The target is 5-hydroxyisourate hydrolase: MSTETTASVSTHILDTSLGRPAEGVAISLSARAGRDARWEALGGSATDADGRCKDLPALPEGTTHVRLDFETEAYFLKPKKQNNQQAEAQQDAPANRDSGASGAFFPEVAITFAVTPGEHYHVPLLLNPFGYSVYRGS

The starting binder is a nanobody (VHH): QVQLVESGGGLVRPGGSLRLSCAASGSFSGIIGMGWYRQAPGKQRELVARIFSNGYTEYADSVKGRFTISRDNAKNAVYLQMNSLKPEDTAVYYCNALVIYDDLEQYWGQGTQVTVSS

Backbone model:
């Protein structure tokens, strides 16, 4: 009866190494209609200054599983987080290995979860260079 | 919703120790982690240590082996034992709580100064 027979998804990324929202992380959304179905790419977005995506695509009717792919390598390599330390004035590359954790250990994070029509799923990502946690909000 | 009160900062000589405390009050049902960040003048705020509700801990590389985070669930408090303090540890230390209820939220204490100086 209701047109709300589809699930919806939102996410929020926090950079826990800095205690700040993770801006500019590209996110791709995929869906499938059944355990054995192929993934359908639905498009993507990127996080805003608050670490949120406001424009993720709507899920097709019949979706039973969703995958979020977070493109974290580019985020970790952005200079502003790594190069904002004041010692940057004497930019020397590797001697400082400063904020340059040894590169992007997590170049991407892929999260798959099941959905039920009509429900909303807020699935934040807690991210730092060497670890992440994913939770479902209520 | 969650209020954090820190204590324990101060002035200490190099090699000395301090213990920071942070007590949480208010609604706790969604707290998944508590910990400490620090920020020195002109520098970016950085994680020092965090303890998650399941007991897992994480530490900044610069403090591993010297700092220990612990939790008292009965008091909803976390503690940061800071040993072998160095001048580079001088900063304002902020308690932080991560809460997931409907949305991911952070709560911050007001900060406590730690100064390591001869």
């Amino acid at each position: 009866m209701s047109t709300e027979t589809t699930a919806s998804v939102s996410t929020h990324i926090l950079d826990t190494s800095l205690g700040r929202p993770a801006e500019g992380v590209a996110i791709s959304l995929s869906a499938r209609a059944g355990r054995d179905a192929r993934w359908e790419a639905l498009g993507g977005s990127a996080t805003d200054a608050d670490g949120r995506c406001k424009d993720l695509p709507a899920l097709p009717e019949g979706t039973t599983h969703v995958r979020l792919d977070f493109e974290t390598e580019a985020y970790f390599l952005k200079p502003k987080k790594q190069n904002n330390q004041q010692a940057e004035a004497q930019q020397d590359a590797p001697a400082n290995r400063d904020s340059g954790a040894s590169g992007a250990f997590f170049p991407e994070v892929a999260i798959t979860f099941a959905v039920t029509p009509g429900e909303h799923y807020h699935v934040p990502l807690l991210l730092n260079p060497f670890g992440y946690s994913v939770y479902r909000g209520s | 919703q969650v209020q954090l009160v820190e204590s324990g900062g101060g002035l200490v000589r190099p090699g000395g120790s301090l213990r920071l405390s942070c007590a949480a009050s208010g609604s706790f049902s969604g707290i998944i982690g508590m910990g400490w960040y620090r920020q020195a003048p002109g520098k970016q705020r950085e994680l020092v240590a965090r303890i998650f509700s399941n007991g897992y801990t994480e530490y900044a590389d610069s403090v591993k082996g010297r700092f220990t985070i612990s939790r008292d669930n009965a008091k909803n408090a976390v503690y940061l034992q800071m040993n072998s303090l160095k001048p580079e540890d001088t900063a304002v230390y902020y308690c932080n709580a991560l809460v997931i209820y409907d949305d991911l939220e952070q709560y911050w204490g007001q900060g406590t100064q730690v100064t390591v100086s001869s």

The site centres on target strands carrying His12, Leu14, His122 and Leu126, with Arg52, Pro124 and the Tyr135 to Ser138 tail alongside. The nanobody's CDR3 covers this area, while its framework residues Tyr37, Gln44, Arg45, Leu47 and Trp108 meet the target's Thr16 to Arg20 stretch. Numbering runs sequentially along each chain and follows no antibody scheme. Every structure and binding verdict here comes from computation, not experiment. Each trial modifies the best design so far, called the template.

Trial 1 is Q106I in CDR3, where Gln106 rests against target Leu14 and Gly19 and hydrogen bonds to the Gly19 backbone. The change is predicted to be severely damaging. No reliable bound arrangement emerges, so there are no new contacts to inspect. Isoleucine branches right beside the backbone, and that shape may fit poorly here.

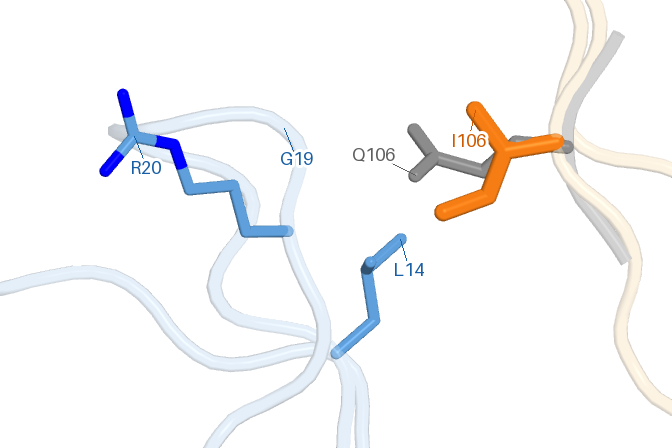
Q106I beside target Leu14, Gly19 and Arg20, with the old side chain gray, the new one orange and the target's residues blue. Each close-up shows one of several predicted models, with close polar atoms joined by dashes; the discussion ignores those that don't recur across predictions.

Trial 2 makes L104P, replacing a CDR3 leucine that sits against target His12, Leu14, Pro124 and Leu126. This is predicted to be advantageous, and the variant becomes the template. Proline keeps those partners, and binder Asp103 now also packs against target His12. Meanwhile binder Ile32 leaves target Tyr135, and binder Tyr101 loses its backbone-to-backbone hydrogen bond with target Ser138. The ring probably stiffens the loop while still covering this largely nonpolar patch.

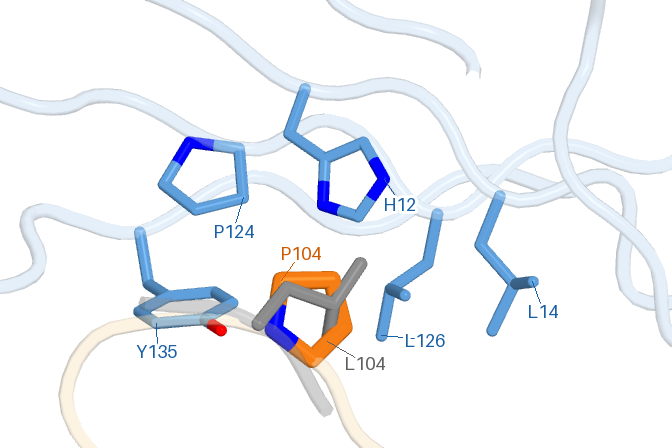
L104P with target His12, Leu14, Pro124, Leu126 and Tyr135.

Trial 3 tries D102N. In CDR3, Asp102 lies against target Ser138 and hydrogen bonds to its backbone. The change is predicted to be tolerated, with no real gain, so the template stays. Asn102 makes backbone hydrogen bonds to target Tyr135 and Ser138, and the negative charge seems dispensable.

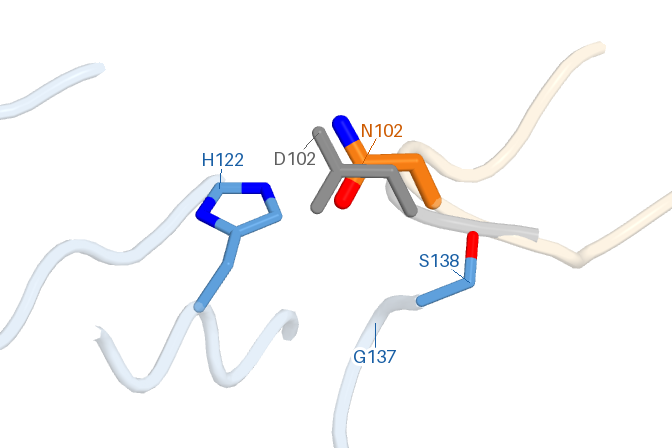
D102N near target His122, Gly137 and Ser138.

Trial 4 moves one residue along with D103I. Asp103 hydrogen bonds to target His12 and His122, packs against His12 and forms a salt bridge with target Arg52. Replacing it is predicted to be highly damaging, and the binder has no dependable placement. Isoleucine offers neither charge nor hydrogen bonding groups, which likely leaves that polar cluster unsatisfied.

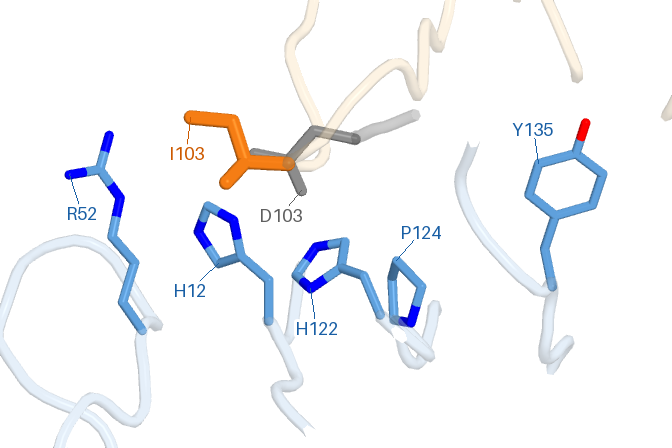
D103I among target His12, Arg52, His122, Pro124 and Tyr135.

Trial 5 combines Y101M with D103I. Tyr101 in CDR3 only grazes target Gly137, whereas Asp103 engages the target's two histidines and Arg52. The pair is predicted to be severely damaging, with no convincing complex. D103I did comparable harm alone, so this says little about the methionine.

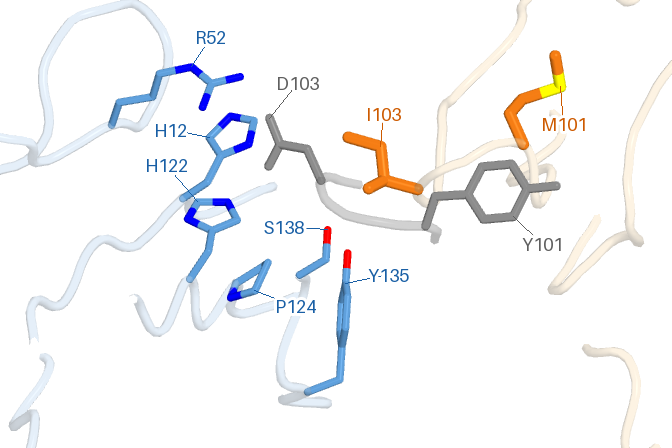
Y101M and D103I laid onto the template's pose, with target His12, Arg52, His122, Pro124, Tyr135 and Ser138.

Trial 6 alters the same two residues with Y101F and D103L, removing the tyrosine's hydroxyl and the aspartate's carboxylate. The result is predicted to be strongly damaging, and the binding mode is unresolved. Loss of the aspartate's polar bonds is the likeliest cause, although neither change is isolated.

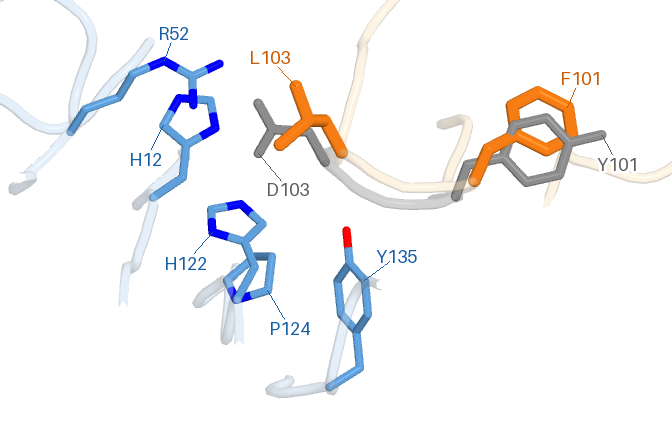
Y101F and D103L laid onto the template's pose, with target His12, Arg52, His122, Pro124 and Tyr135.

Trial 7, D102S, shortens the side chain that touches and hydrogen bonds to target Ser138. Serine is predicted to be tolerated, roughly level with the template, which is kept. It only brushes target His122, Pro124, Tyr135, Gly137 and Ser138, suggesting that the aspartate's own contacts add little.

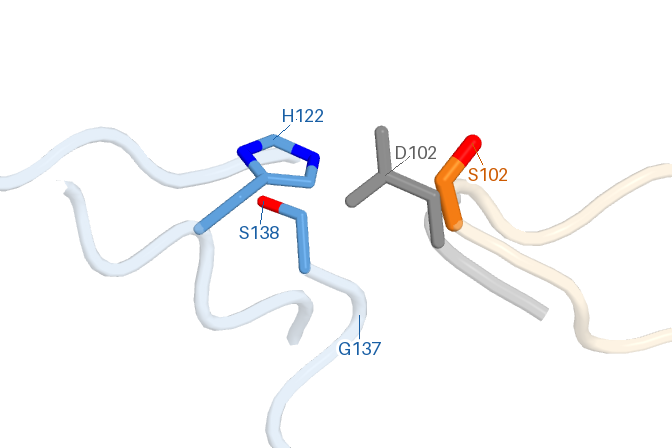
D102S near target His122, Gly137 and Ser138.

Trial 8 introduces I100H in CDR3, where Ile100 leans on target Tyr135. This change is predicted to be damaging. The complex cannot be modelled with confidence, but a polar imidazole may be a poorer partner for this surface than an aliphatic side chain.

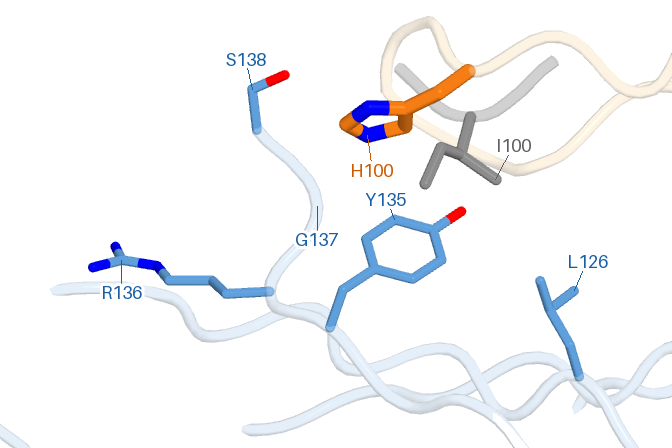
I100H with target Leu126 and Tyr135 through Ser138.

Trial 9 pairs R50F in CDR2 with L98N in CDR3. Arg50 skims target Thr16, and Leu98 lightly touches target Leu14, Thr16 and Leu126. Together they are predicted to be severely damaging, leaving no trustworthy pose. Such faint contacts do not explain so large a loss, and either change could be responsible.

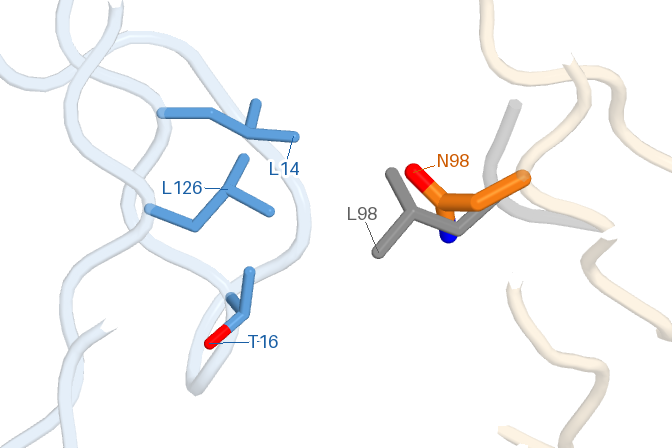
L98N laid onto the template's pose, near target Leu14, Thr16 and Leu126.

Trial 10 makes L98A and Y101R. Leu98 sits at the fringe of target Leu14, Thr16 and Leu126, and Tyr101 just reaches target Gly137. The combination is predicted to be highly damaging, and no clear docking is found. These side chains may support the shape of CDR3, but their effects cannot be separated.

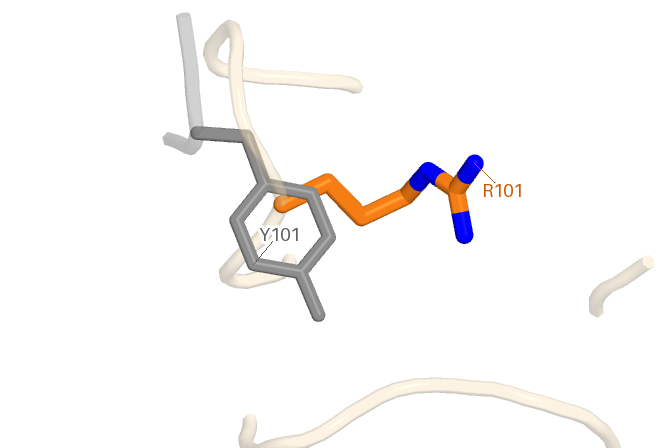
Y101R laid onto the template's pose, with no target residue close enough to draw.

Trial 11 joins L98N to Q106D. Both original residues border target Leu14, and Gln106 also contacts target Gly19. This variant is predicted to be strongly damaging and has no reliable placement. Putting an amide and an acid beside an exposed leucine is plausibly unfavorable, though neither can be blamed individually.

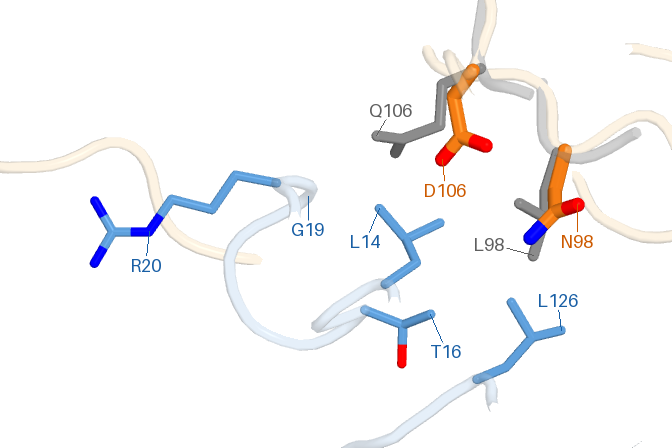
L98N and Q106D laid onto the template's pose, with target Leu14, Thr16, Gly19, Arg20 and Leu126.

Trial 12 is P104S, at the proline covering target His12, Leu14, Pro124 and Leu126. Serine is predicted to be severely damaging, with no credible bound structure. Being small, polar and more flexible, it probably gives up both nonpolar packing and loop restraint.

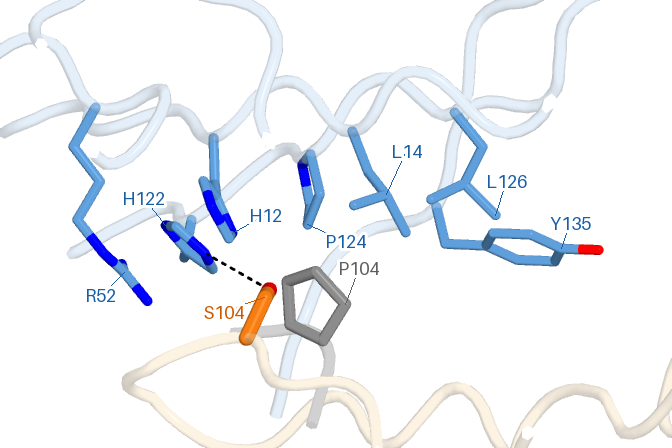
P104S among target His12, Leu14, Arg52, His122, Pro124, Leu126 and Tyr135.

Trial 13 turns to CDR2 with E58N, where Glu58 hydrogen bonds to target Asn128. The change is predicted to be highly damaging, and the binder's position becomes uncertain. Shorter reach or lost charge could matter, but that hydrogen bond alone hardly explains the size of the effect.

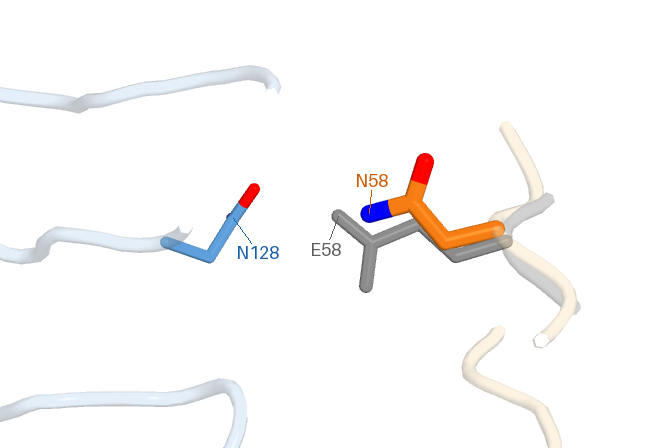
E58N beside target Asn128.

Trial 14 applies D103Y and P104T, replacing the aspartate at target His12, His122 and Arg52 and the proline on the adjoining nonpolar patch. The pair is predicted to be damaging, and no well-defined complex results. Tyrosine cannot make the salt bridge and threonine lacks proline's ring, so either or both may contribute.

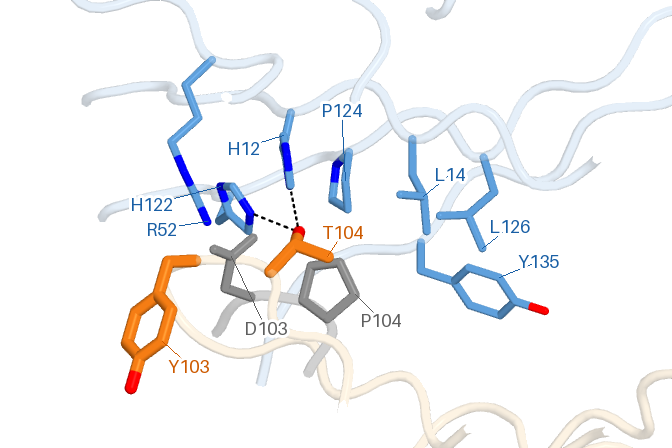
D103Y and P104T with target His12, Leu14, Arg52, His122, Pro124, Leu126 and Tyr135.

Trial 15 is Q106L, at the glutamine that contacts target Leu14 and hydrogen bonds to the backbone of target Gly19. Leucine is predicted to be advantageous and joins L104P in the template. It still lies against Leu14 and Gly19, without the hydrogen bond, so nonpolar contact appears sufficient. The contrast with isoleucine, although tested on an earlier template, points to shape: leucine, like glutamine, is unbranched at its first side-chain carbon.

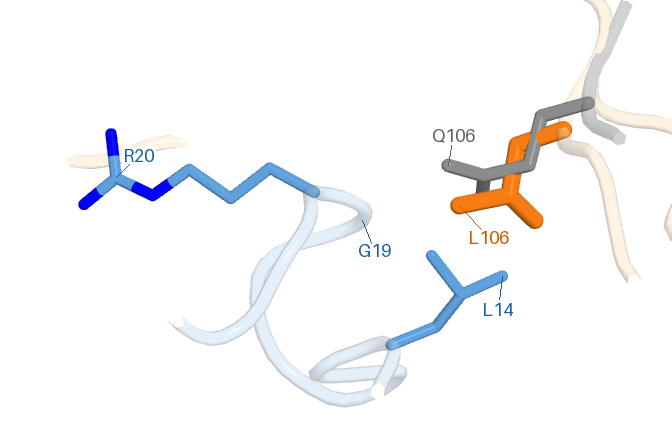
Q106L with the old binder laid onto the new pose, beside target Leu14, Gly19 and Arg20.

Trial 16, D102G, removes a side chain that rests on target Ser138 in the current template. This is predicted to be severely damaging. Gly102 makes a backbone hydrogen bond to target Tyr135, and the contacts do not account for the drop. Since asparagine and serine are tolerated, glycine's extra backbone freedom may be loosening the loop.

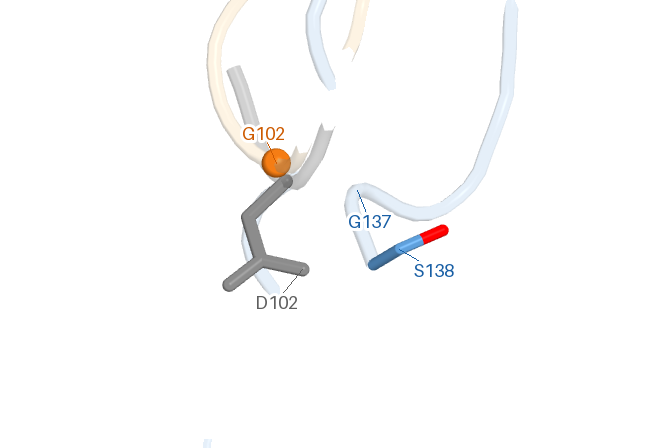
D102G near target Gly137 and Ser138.

Trial 17 combines M34L in CDR1 with I100L. Met34 has no consistent contact with the target, while Ile100 touches target Tyr135. The pair is predicted to be advantageous, and both changes enter the template. Leu34 likewise stays off the interface, whereas Leu100 reaches target Leu126 as well as Tyr135. That broader packing is a plausible reason, but an internal effect of Leu34 cannot be excluded.

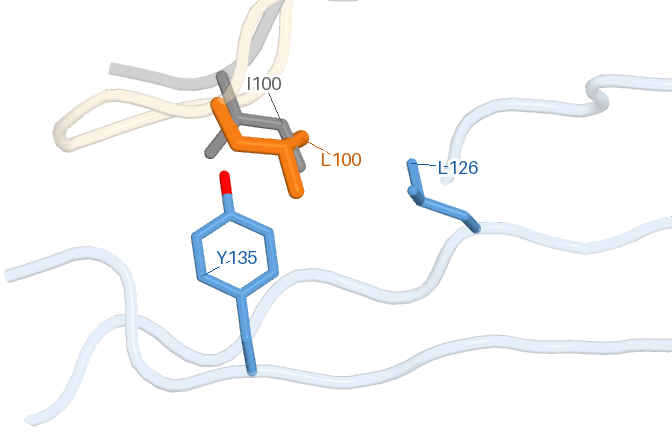
I100L with target Leu126 and Tyr135.

Trial 18, P104L, restores the starting residue where proline meets target His12, Leu14, Pro124 and Leu126. The reversal is predicted to be damaging, so proline stays. Leu104 keeps those contacts except His12. Elsewhere, binder Ile32 regains target Tyr135, binder Glu58 hydrogen bonds to target Asn128, and binder Asp102 pairs backbone to backbone with target Ser138. These peripheral gains apparently do not make up for proline's fit at the centre.

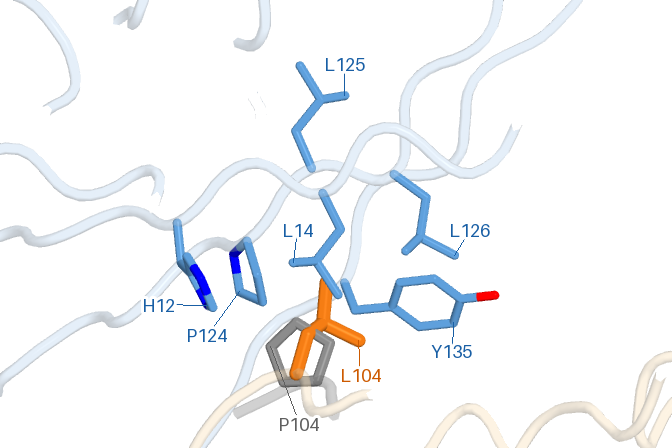
P104L with target His12, Leu14, Pro124, Leu125, Leu126 and Tyr135.

The best design overall carries M34L, I100L, L104P and Q106L: QVQLVESGGGLVRPGGSLRLSCAASGSFSGIIGLGWYRQAPGKQRELVARIFSNGYTEYADSVKGRFTISRDNAKNAVYLQMNSLKPEDTAVYYCNALVLYDDPELYWGQGTQVTVSS

Together these changes are predicted to be strongly advantageous over the start, although confidence in the modelled interface is only moderate.

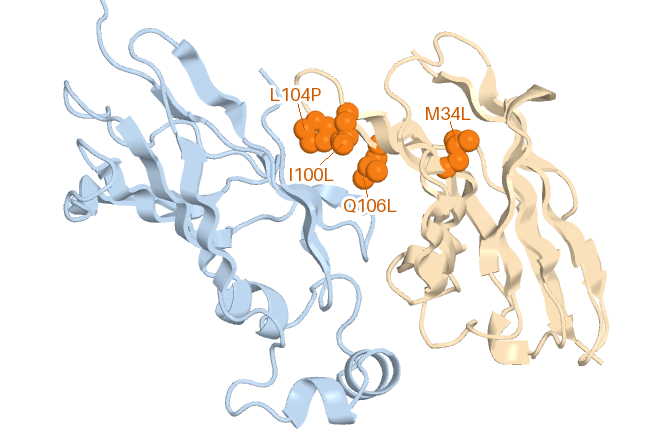
The whole final complex, with the target pale blue, the binder pale orange and the side chains that differ from the start as orange spheres.

For this target, the predictions favor a CDR3 with one acidic anchor and well-shaped nonpolar residues around it. Binder Asp103 is the anchor, engaging target His12, His122 and Arg52. Proline is preferred at binder position 104, over target His12, Leu14, Pro124 and Leu126, and leucine at 106, against target Leu14 and Gly19. Position 100 suits an aliphatic residue facing target Tyr135, with leucine favored when accompanied by M34L. The framework completes the modelled interface, with binder Tyr37, Arg45 and Leu47 hydrogen bonding to the target backbone between Thr16 and Gly19, Gln44 to target Arg20, and Lys43 forming a salt bridge with target Glu88, though none of these was varied.

Binder position 102 accepts aspartate, asparagine or serine, but the predictions argue against glycine there. They also disfavor hydrophobic replacements for Asp103, serine at 104, isoleucine at 106, histidine at 100 and asparagine at 58. Binder Arg50, Leu98 and Tyr101 were changed only in pairs of changes, all predicted to be damaging, so keeping them is the cautious choice despite their light contacts.